# Minibinder variants against dethiobiotin synthetase

Target, dethiobiotin synthetase from Cyanobacteriota: MDYKTACEFAIAQGLPTGENPDAFLLRLQAGEPPVPGQVTSLLLALSIIAEQSQEQQLLERHLVCALHRLAMESRQAFVQHKQSGLIWPPLLDQDLTRIAIAVGKIFAPQQAIALRPGQ

Starting minibinder, 77 residues: QNHKNRKLLFRYGDLLVYLPPPDENGEIRYEAWIKLKSGKEVKLDEYWDFKSAKKSVKALKKRPFHYAEIKEAAELQ

Predicted complex (target, then binder):
Amino acid sequence: MDYKTACEFAIAQGLPTGENPDAFLLRLQAGEPPVPGQVTSLLLALSIIAEQSQEQQLLERHLVCALHRLAMESRQAFVQHKQSGLIWPPLLDQDLTRIAIAVGKIFAPQQAIALRPGQ
Amino acid sequence: QNHKNRKLLFRYGDLLVYLPPPDENGEIRYEAWIKLKSGKEVKLDEYWDFKSAKKSVKALKKRPFHYAEIKEAAELQ
């Protein structure tokens, strides 16, 4: 999977145009579990984006929007349905944490950079 | 090696549902796996009950676009 394909996959999962009812964010918002292996594919795409964007100062706006939604709105959907009594698959809570961490690595490629004062 | 004692409960083509022994907390979780042409097996997800695991695996075959994407991702892991 190359960088362009990884970005298109992440955008499709987090900023769906309504033609993909199985998009990761849409399924969680509807109270449906991910498609089997969907998180595996998403985490791979996020890792490729993080690795190949380390030298870039700019990210495309649609990608940034999708990444924000995958990290934040997917967690919100999980919490809301769980509070309403929905039983999610056993790995999903941990997987959402892994997704958020992977998005964080894209935005802040190194934790050492994030720890430097005045940056 | 961690898979020696798991029981194969269901096969649907290259998709597999296993029941491993209970974990250290005594919890039982059903696992969905894919077997690649290389013979490598990759875990796709876990479920609380067999019906959920079986339903998910069967439904994946009805989504050929997602199925192809998952196979590609699994081969890169």

The site combines two proline-containing target loops, V35 to G37 and I87 to P90, with helical residues including S41, L44 and L91. The starting binder meets it with strand 4, helices 1 and 2, and nearby loops.

All structures and binding effects described here are computed by structure prediction, and none was measured at the bench. Each trial mutates the baseline, the best design up to that point, and is compared with it. Mutations always refer to the binder.

## Trial 1: W48Y

W48Y makes the modelled interaction weaker and is not kept. The binder's loop tryptophan rests on target P90 and hydrogen-bonds to the backbone of target W88. Tyrosine still covers P90 and reaches target I87, but the hydrogen bond disappears, suggesting that an aromatic ring does only part of the job.

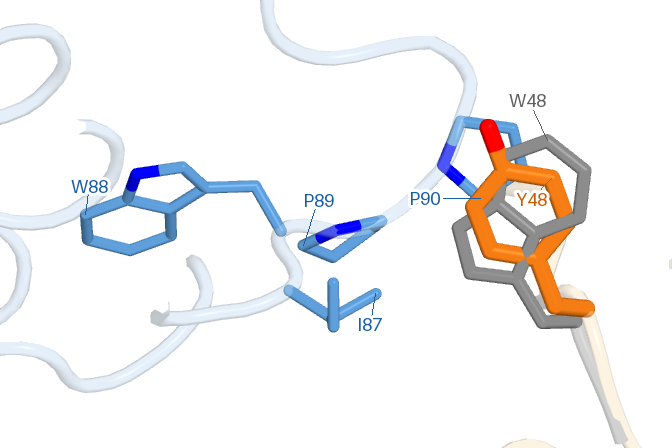
W48Y beside target I87, W88, P89 and P90, with the old side chain gray, the new one orange and target residues blue. Only one of the repeated predictions is pictured each time, with dashes for its possible hydrogen bonds; some don't hold up in repeat predictions, and the text doesn't count them.

## Trial 2: S56K

S56K brings a large predicted loss. The serine, in helix 1, sits against target P36. With lysine the binder cannot be placed reliably, so its contacts are unknown. A long, charged side chain may be a poor partner for the nonpolar proline ring.

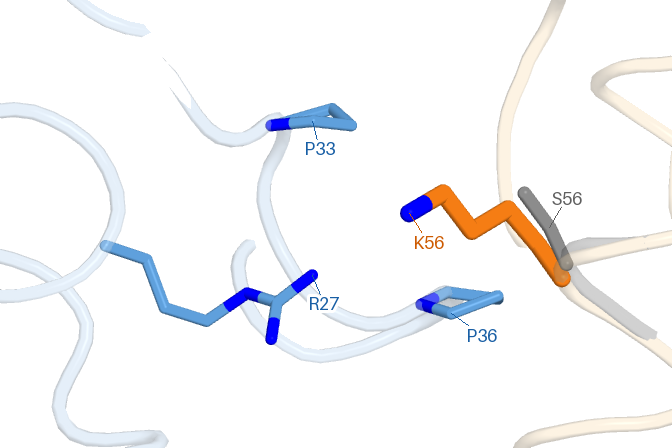
S56K laid onto the baseline pose, near target R27, P33 and P36.

## Trial 3: L44R and E46H

With L44R and E46H, the modelled interaction gets much weaker. Both lie in strand 4, where binder L44 covers target P36 and G37 and binder E46 leans on target L91. No dependable pose emerges. Putting a charge against a nonpolar loop is a plausible cause, but either mutation could be responsible.

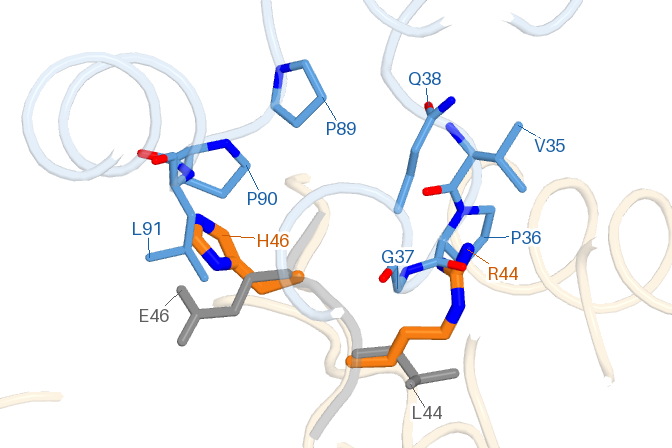
L44R and E46H overlaid on the baseline pose, with target P36, G37, P90 and L91.

## Trial 4: Y47D and L60Y

Y47D and L60Y together cause a large predicted loss. Binder Y47, in strand 4, grazes target P36 and P90, while binder L60, in helix 1, just reaches target V35 and P36. The variant's placement is uncertain. Aspartate may be unwelcome near the prolines, or tyrosine too bulky at position 60.

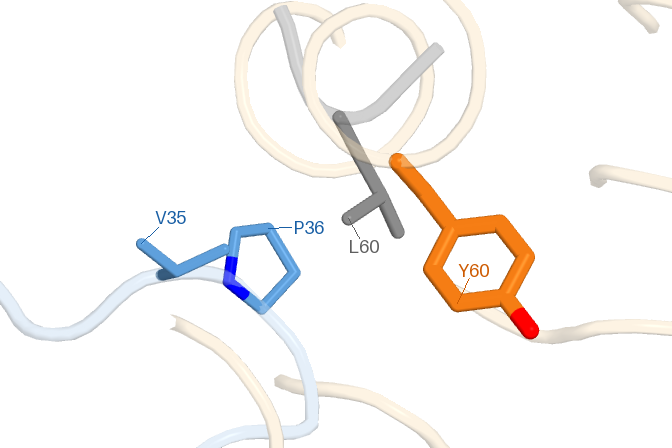
L60Y laid onto the baseline pose, beside target V35 and P36.

## Trial 5: R29W and A73Q

Pairing R29W with A73Q leaves the modelled interaction far weaker. In the baseline, loop residue R29 lies against target P90, and A73 of helix 2 against target S41. Both replacements add bulk and might crowd the interface, though there is no trustworthy pose to confirm this.

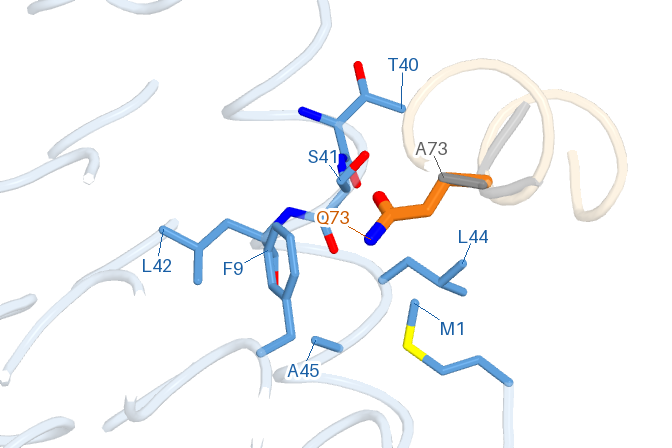
A73Q overlaid on the baseline pose, near target T40, S41 and L44.

## Trial 6: S56D and E72L

S56D with E72L gives a predicted loss. Aspartate keeps the serine's contact with target P36, and leucine in helix 2 only brushes target M1, as glutamate did. Elsewhere, binder L76 loses touch with M1. The cost may come from holding a carboxylate against proline, but the two mutations are not separated.

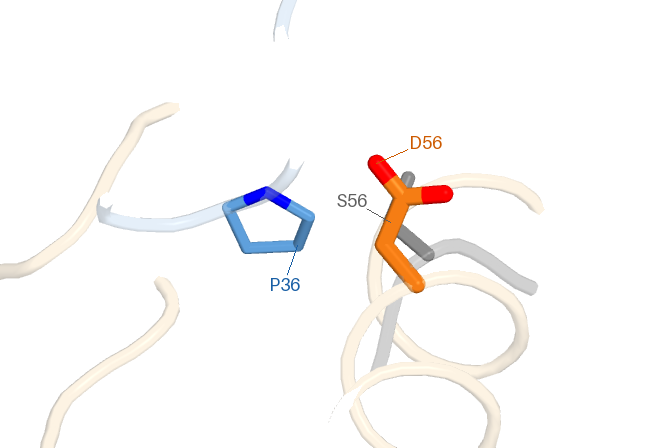
S56D next to target P36.

## Trial 7: W48L

W48L makes the modelled interaction much weaker. Leucine has neither the broad ring that covers target P90 nor a side-chain donor for the backbone of target W88, and the binder finds no convincing position. The milder loss with tyrosine suggests that both ring and hydrogen bond contribute.

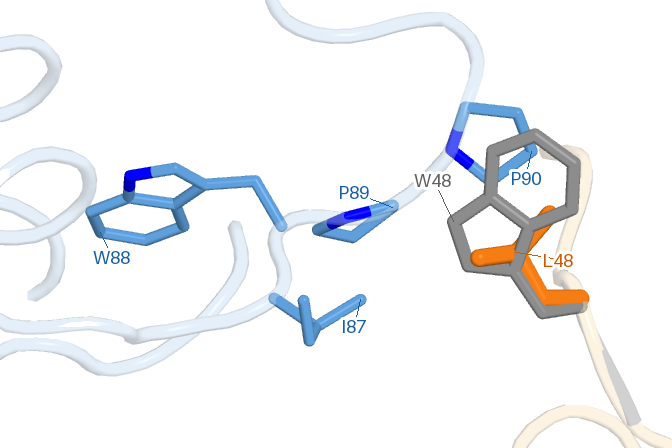
W48L laid onto the baseline pose, with target I87, W88, P89 and P90.

## Trial 8: V57R

A large predicted loss follows from V57R. This helix 1 valine makes only glancing contact with target P36, yet the variant cannot be placed with confidence. The contacts do not explain this; valine may help hold the binder's own structure together.

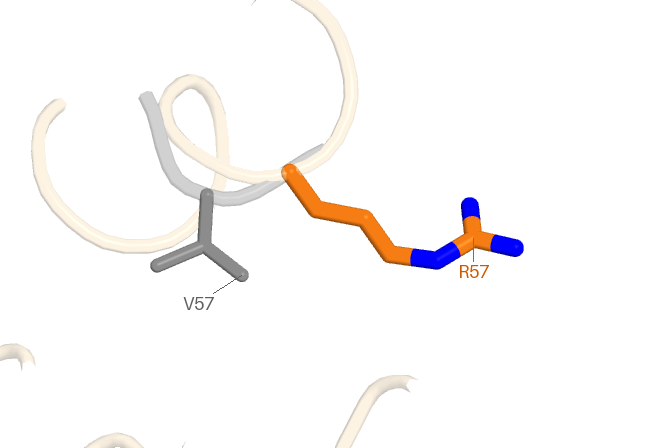
V57R overlaid on the baseline pose, with no target residue close enough to draw.

## Trial 9: W48L and H66Y

Combining W48L with H66Y produces a large predicted loss. The pair removes the tryptophan at target W88 and P90 and replaces the helix 2 histidine touching target D22. The resulting pose is unreliable. W48L alone does similar damage, so this shows only that H66Y does not rescue it.

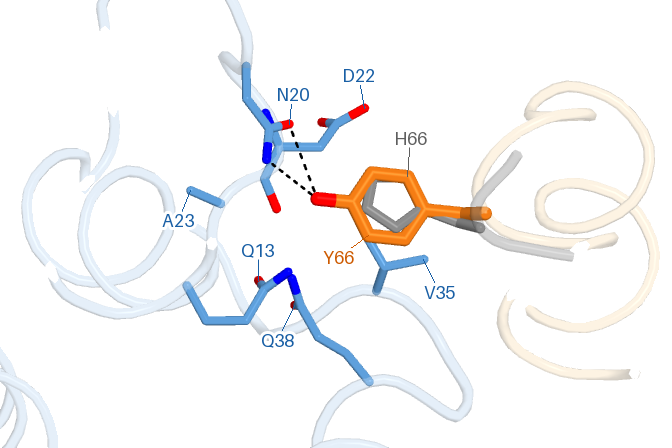
H66Y with target D22, V35 and Q38 among the surrounding residues.

## Trial 10: Y47R

The modelled interaction gets weaker with Y47R. Where tyrosine skims target P36 and P90, arginine lies against target P33 and P89. Binder E46 gains contact with target P90, binder E72 hydrogen-bonds to the backbone of target M1, and binder D45 is no longer near the like charge of target D95.

Against that, binder H66 leaves target D22 and binder L76 leaves target M1. These mixed changes do not clearly explain the result, and they show that new contacts alone do not ensure a predicted gain.

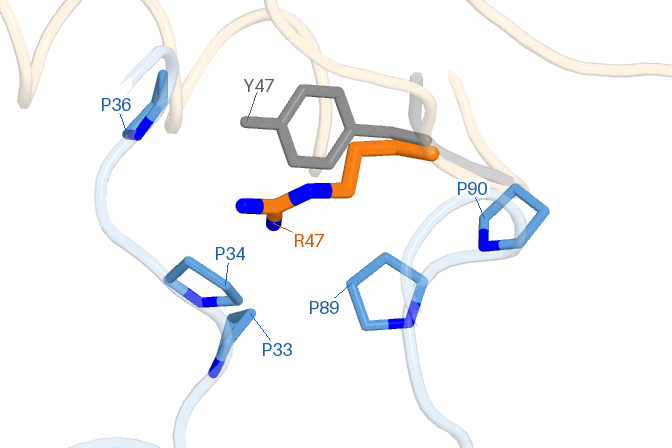
Y47R among target P33, P34, P36, P89 and P90.

## Trial 11: R29L and R63H

R29L and R63H lead to a large predicted loss. Of these binder loop arginines, R29 contacts target P90, while R63 touches target V35 and forms a salt bridge with target D22, close to the like charge of target R27. The variant has no credible pose. Histidine, shorter and mostly neutral, would probably give up the salt bridge, although R29L may also contribute.

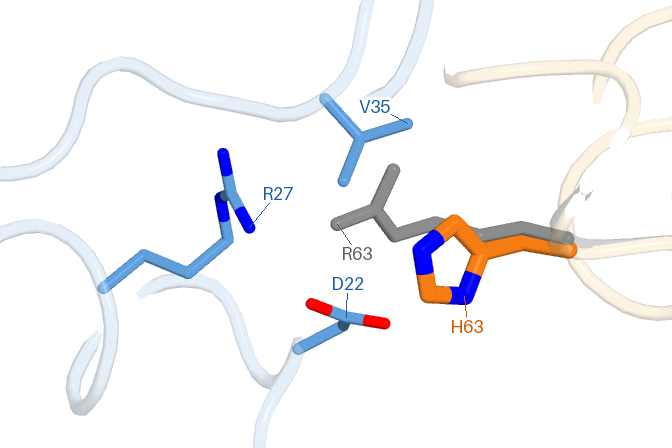
R63H laid onto the baseline pose, near target D22, R27 and V35.

## Trial 12: E46R and L60I

E46R plus L60I makes the modelled interaction far weaker, so the starting design remains the baseline. Binder E46 rests on target L91, and binder L60 lightly touches target V35 and P36. One mutation reverses a charge and the other puts a beta-branched residue in a helix. Without a reliable pose or single mutants, the cause stays open.

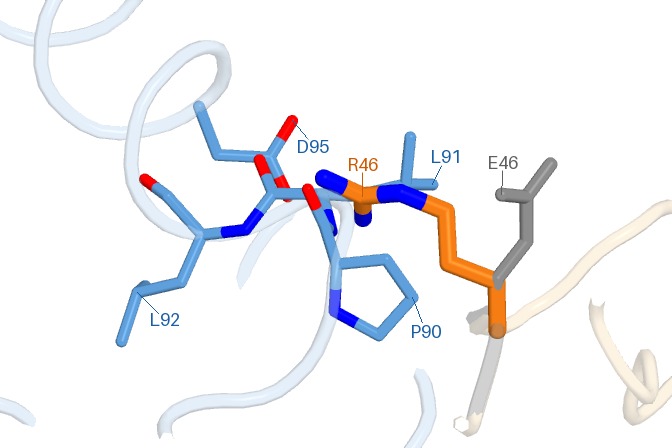
E46R overlaid on the baseline pose, with target P90, L91, L92 and D95.

## Trial 13: E69N

E69N gives a predicted gain and becomes the baseline. The helix 2 glutamate scarcely reaches target F9 and S41, whereas asparagine settles against F9 and hydrogen-bonds through its own backbone to S41. Binder A73 also gains contact with target T40, while binder L76 loses target M1. A shorter, neutral side chain appears to let helix 2 seat more closely.

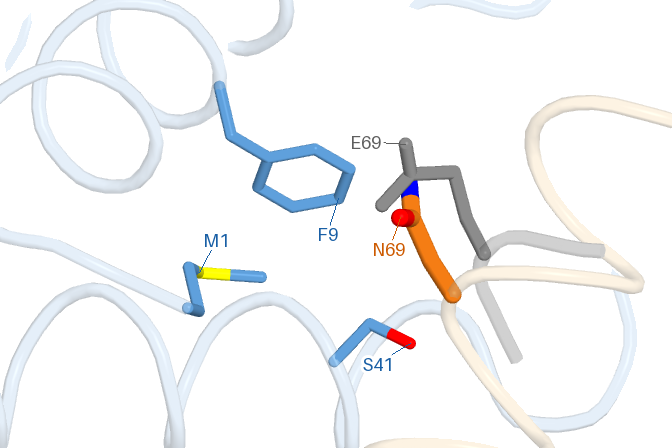
E69N beside target M1, F9 and S41.

## Trial 14: S56F and A73S

With S56F and A73S, the modelled interaction gets much stronger, and both join E69N in the baseline. Phenylalanine keeps the serine's contact with target P36, and aromatic rings generally pair well with proline. At position 73, alanine lay against target T40 and L44, while serine only grazes T40.

The binder also shifts on the target. Binder F65 now meets target M1 and T5, and binder H66 meets target F9. Binder L44 leaves target P36 and G37, and binder R63 no longer rests on target D22. A nonpolar ring suiting P36 would fit the predicted losses with lysine and aspartate at position 56, but neither mutation can be credited alone.

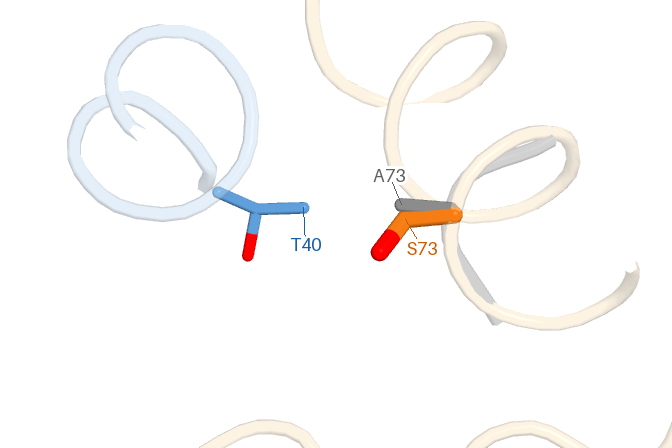
A73S near target T40, with the previous binder laid onto the new pose.

## Trial 15: E46R and R63A

E46R with R63A results in a large predicted loss. In this baseline, binder E46 spans target P90 and L91, and binder R63 lies along target V35. The variant's position is unresolved. Alanine would probably fall short of V35, and arginine may fit poorly at position 46, though E46R again comes with a second mutation.

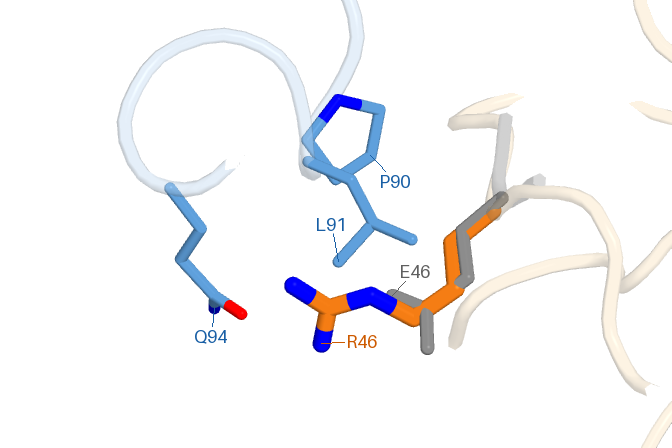
E46R laid onto the baseline pose, near target P90, L91 and Q94.

## Trial 16: E46M and N69I

The modelled interaction becomes much weaker with E46M and N69I. Methionine keeps target L91 but loses P90. Isoleucine still touches target S41 but lacks the asparagine's hydrogen bond to it and its contact with target L44. Binder F65 also loses target T5, and binder E72 loses target L44. Helix 2 may depend on a small polar residue at position 69, but E46M could share the blame.

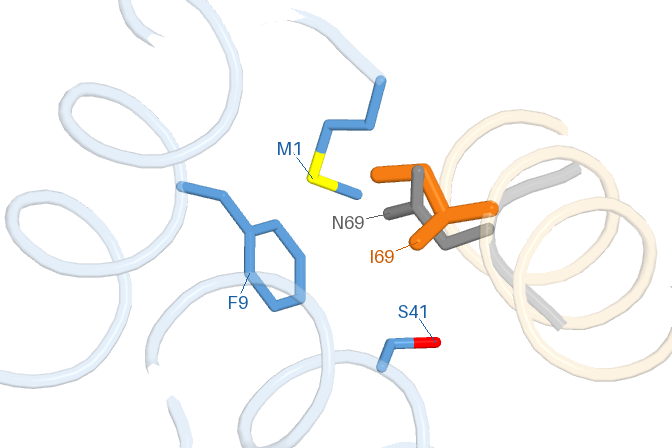
N69I with target M1, F9 and S41, the previous binder laid onto the new pose.

## Trial 17: S73N

S73N leaves the modelled interaction essentially unchanged, and serine stays. Asparagine makes fuller contact with target T40 without a predicted gain, suggesting that this helix 2 position accepts either small polar residue.

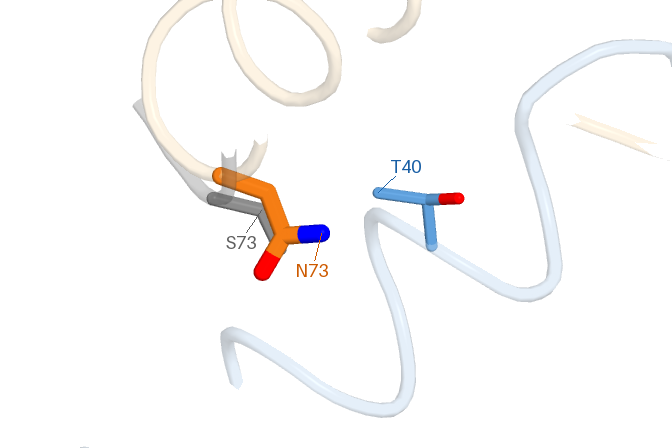
S73N next to target T40.

## Trial 18: Y47I

Y47I causes a large predicted loss and is set aside. The tyrosine only brushes target P90, yet with isoleucine no reliable complex is predicted. So slight a contact does not explain the effect; the ring may help support strand 4 and the neighbouring binder W48.

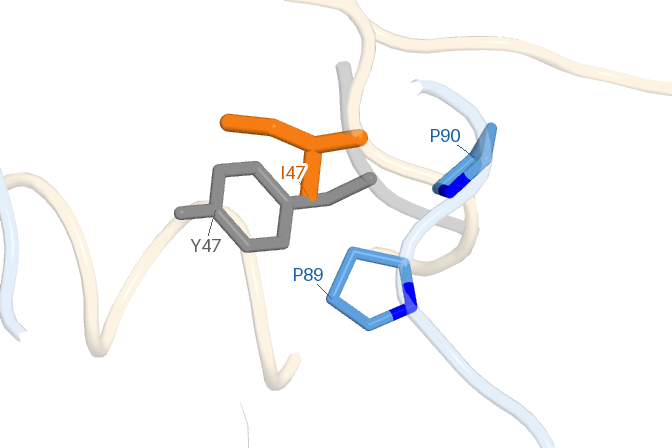
Y47I overlaid on the baseline pose, beside target P89 and P90.

## The best design

The best design is that of trial 14, carrying S56F, E69N and A73S. Its modelled interaction is much stronger than that of the start, and its interface is predicted with confidence.

Final sequence: QNHKNRKLLFRYGDLLVYLPPPDENGEIRYEAWIKLKSGKEVKLDEYWDFKSAKKFVKALKKRPFHYANIKESAELQ

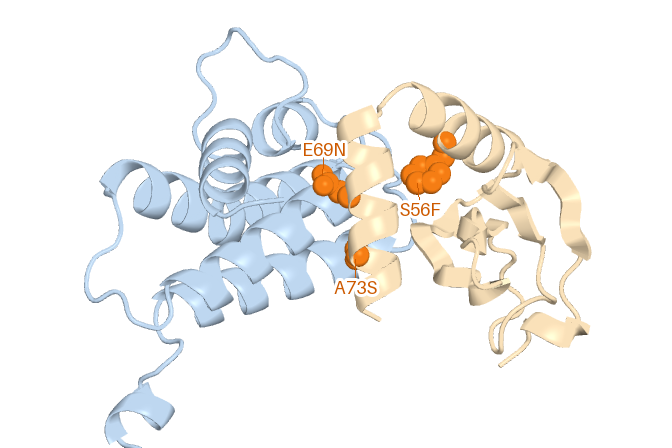
The whole final complex, with the target pale blue, the binder pale orange and the side chains that differ from the start as orange spheres.

## What this target wants from a binder

The predictions favor aromatic side chains against the target's loop prolines. Binder W48 is the clearest case, covering target P90 while hydrogen-bonding to the backbone of target W88. Binder R29 and E46 also contact P90, with E46 extending to target L91. At the other loop, binder F56 and L60 offer target P36 a nonpolar surface, and binder R63 lies along target V35.

On helix 2, the predictions favor a compact, neutral, polar residue at position 69. Binder N69 and H66 hydrogen-bond to target S41, and binder F65 covers target M1, T5 and F9. Binder I70 meets target T40, and binder E72 hydrogen-bonds to the backbone of target M1. Serine and asparagine serve about equally at position 73. The roles of F65 and I70 rest on contacts alone, and the predicted benefit of S56F is seen only together with A73S.

The predictions disfavor replacing binder W48, putting a charge at position 56 or 57, and exchanging binder Y47, even though positions 47 and 57 hardly reach the target. Variants altering binder R29, E46, L60 or R63 also show large predicted losses, but always as double mutants, so keeping those residues is a cautious choice with less direct support.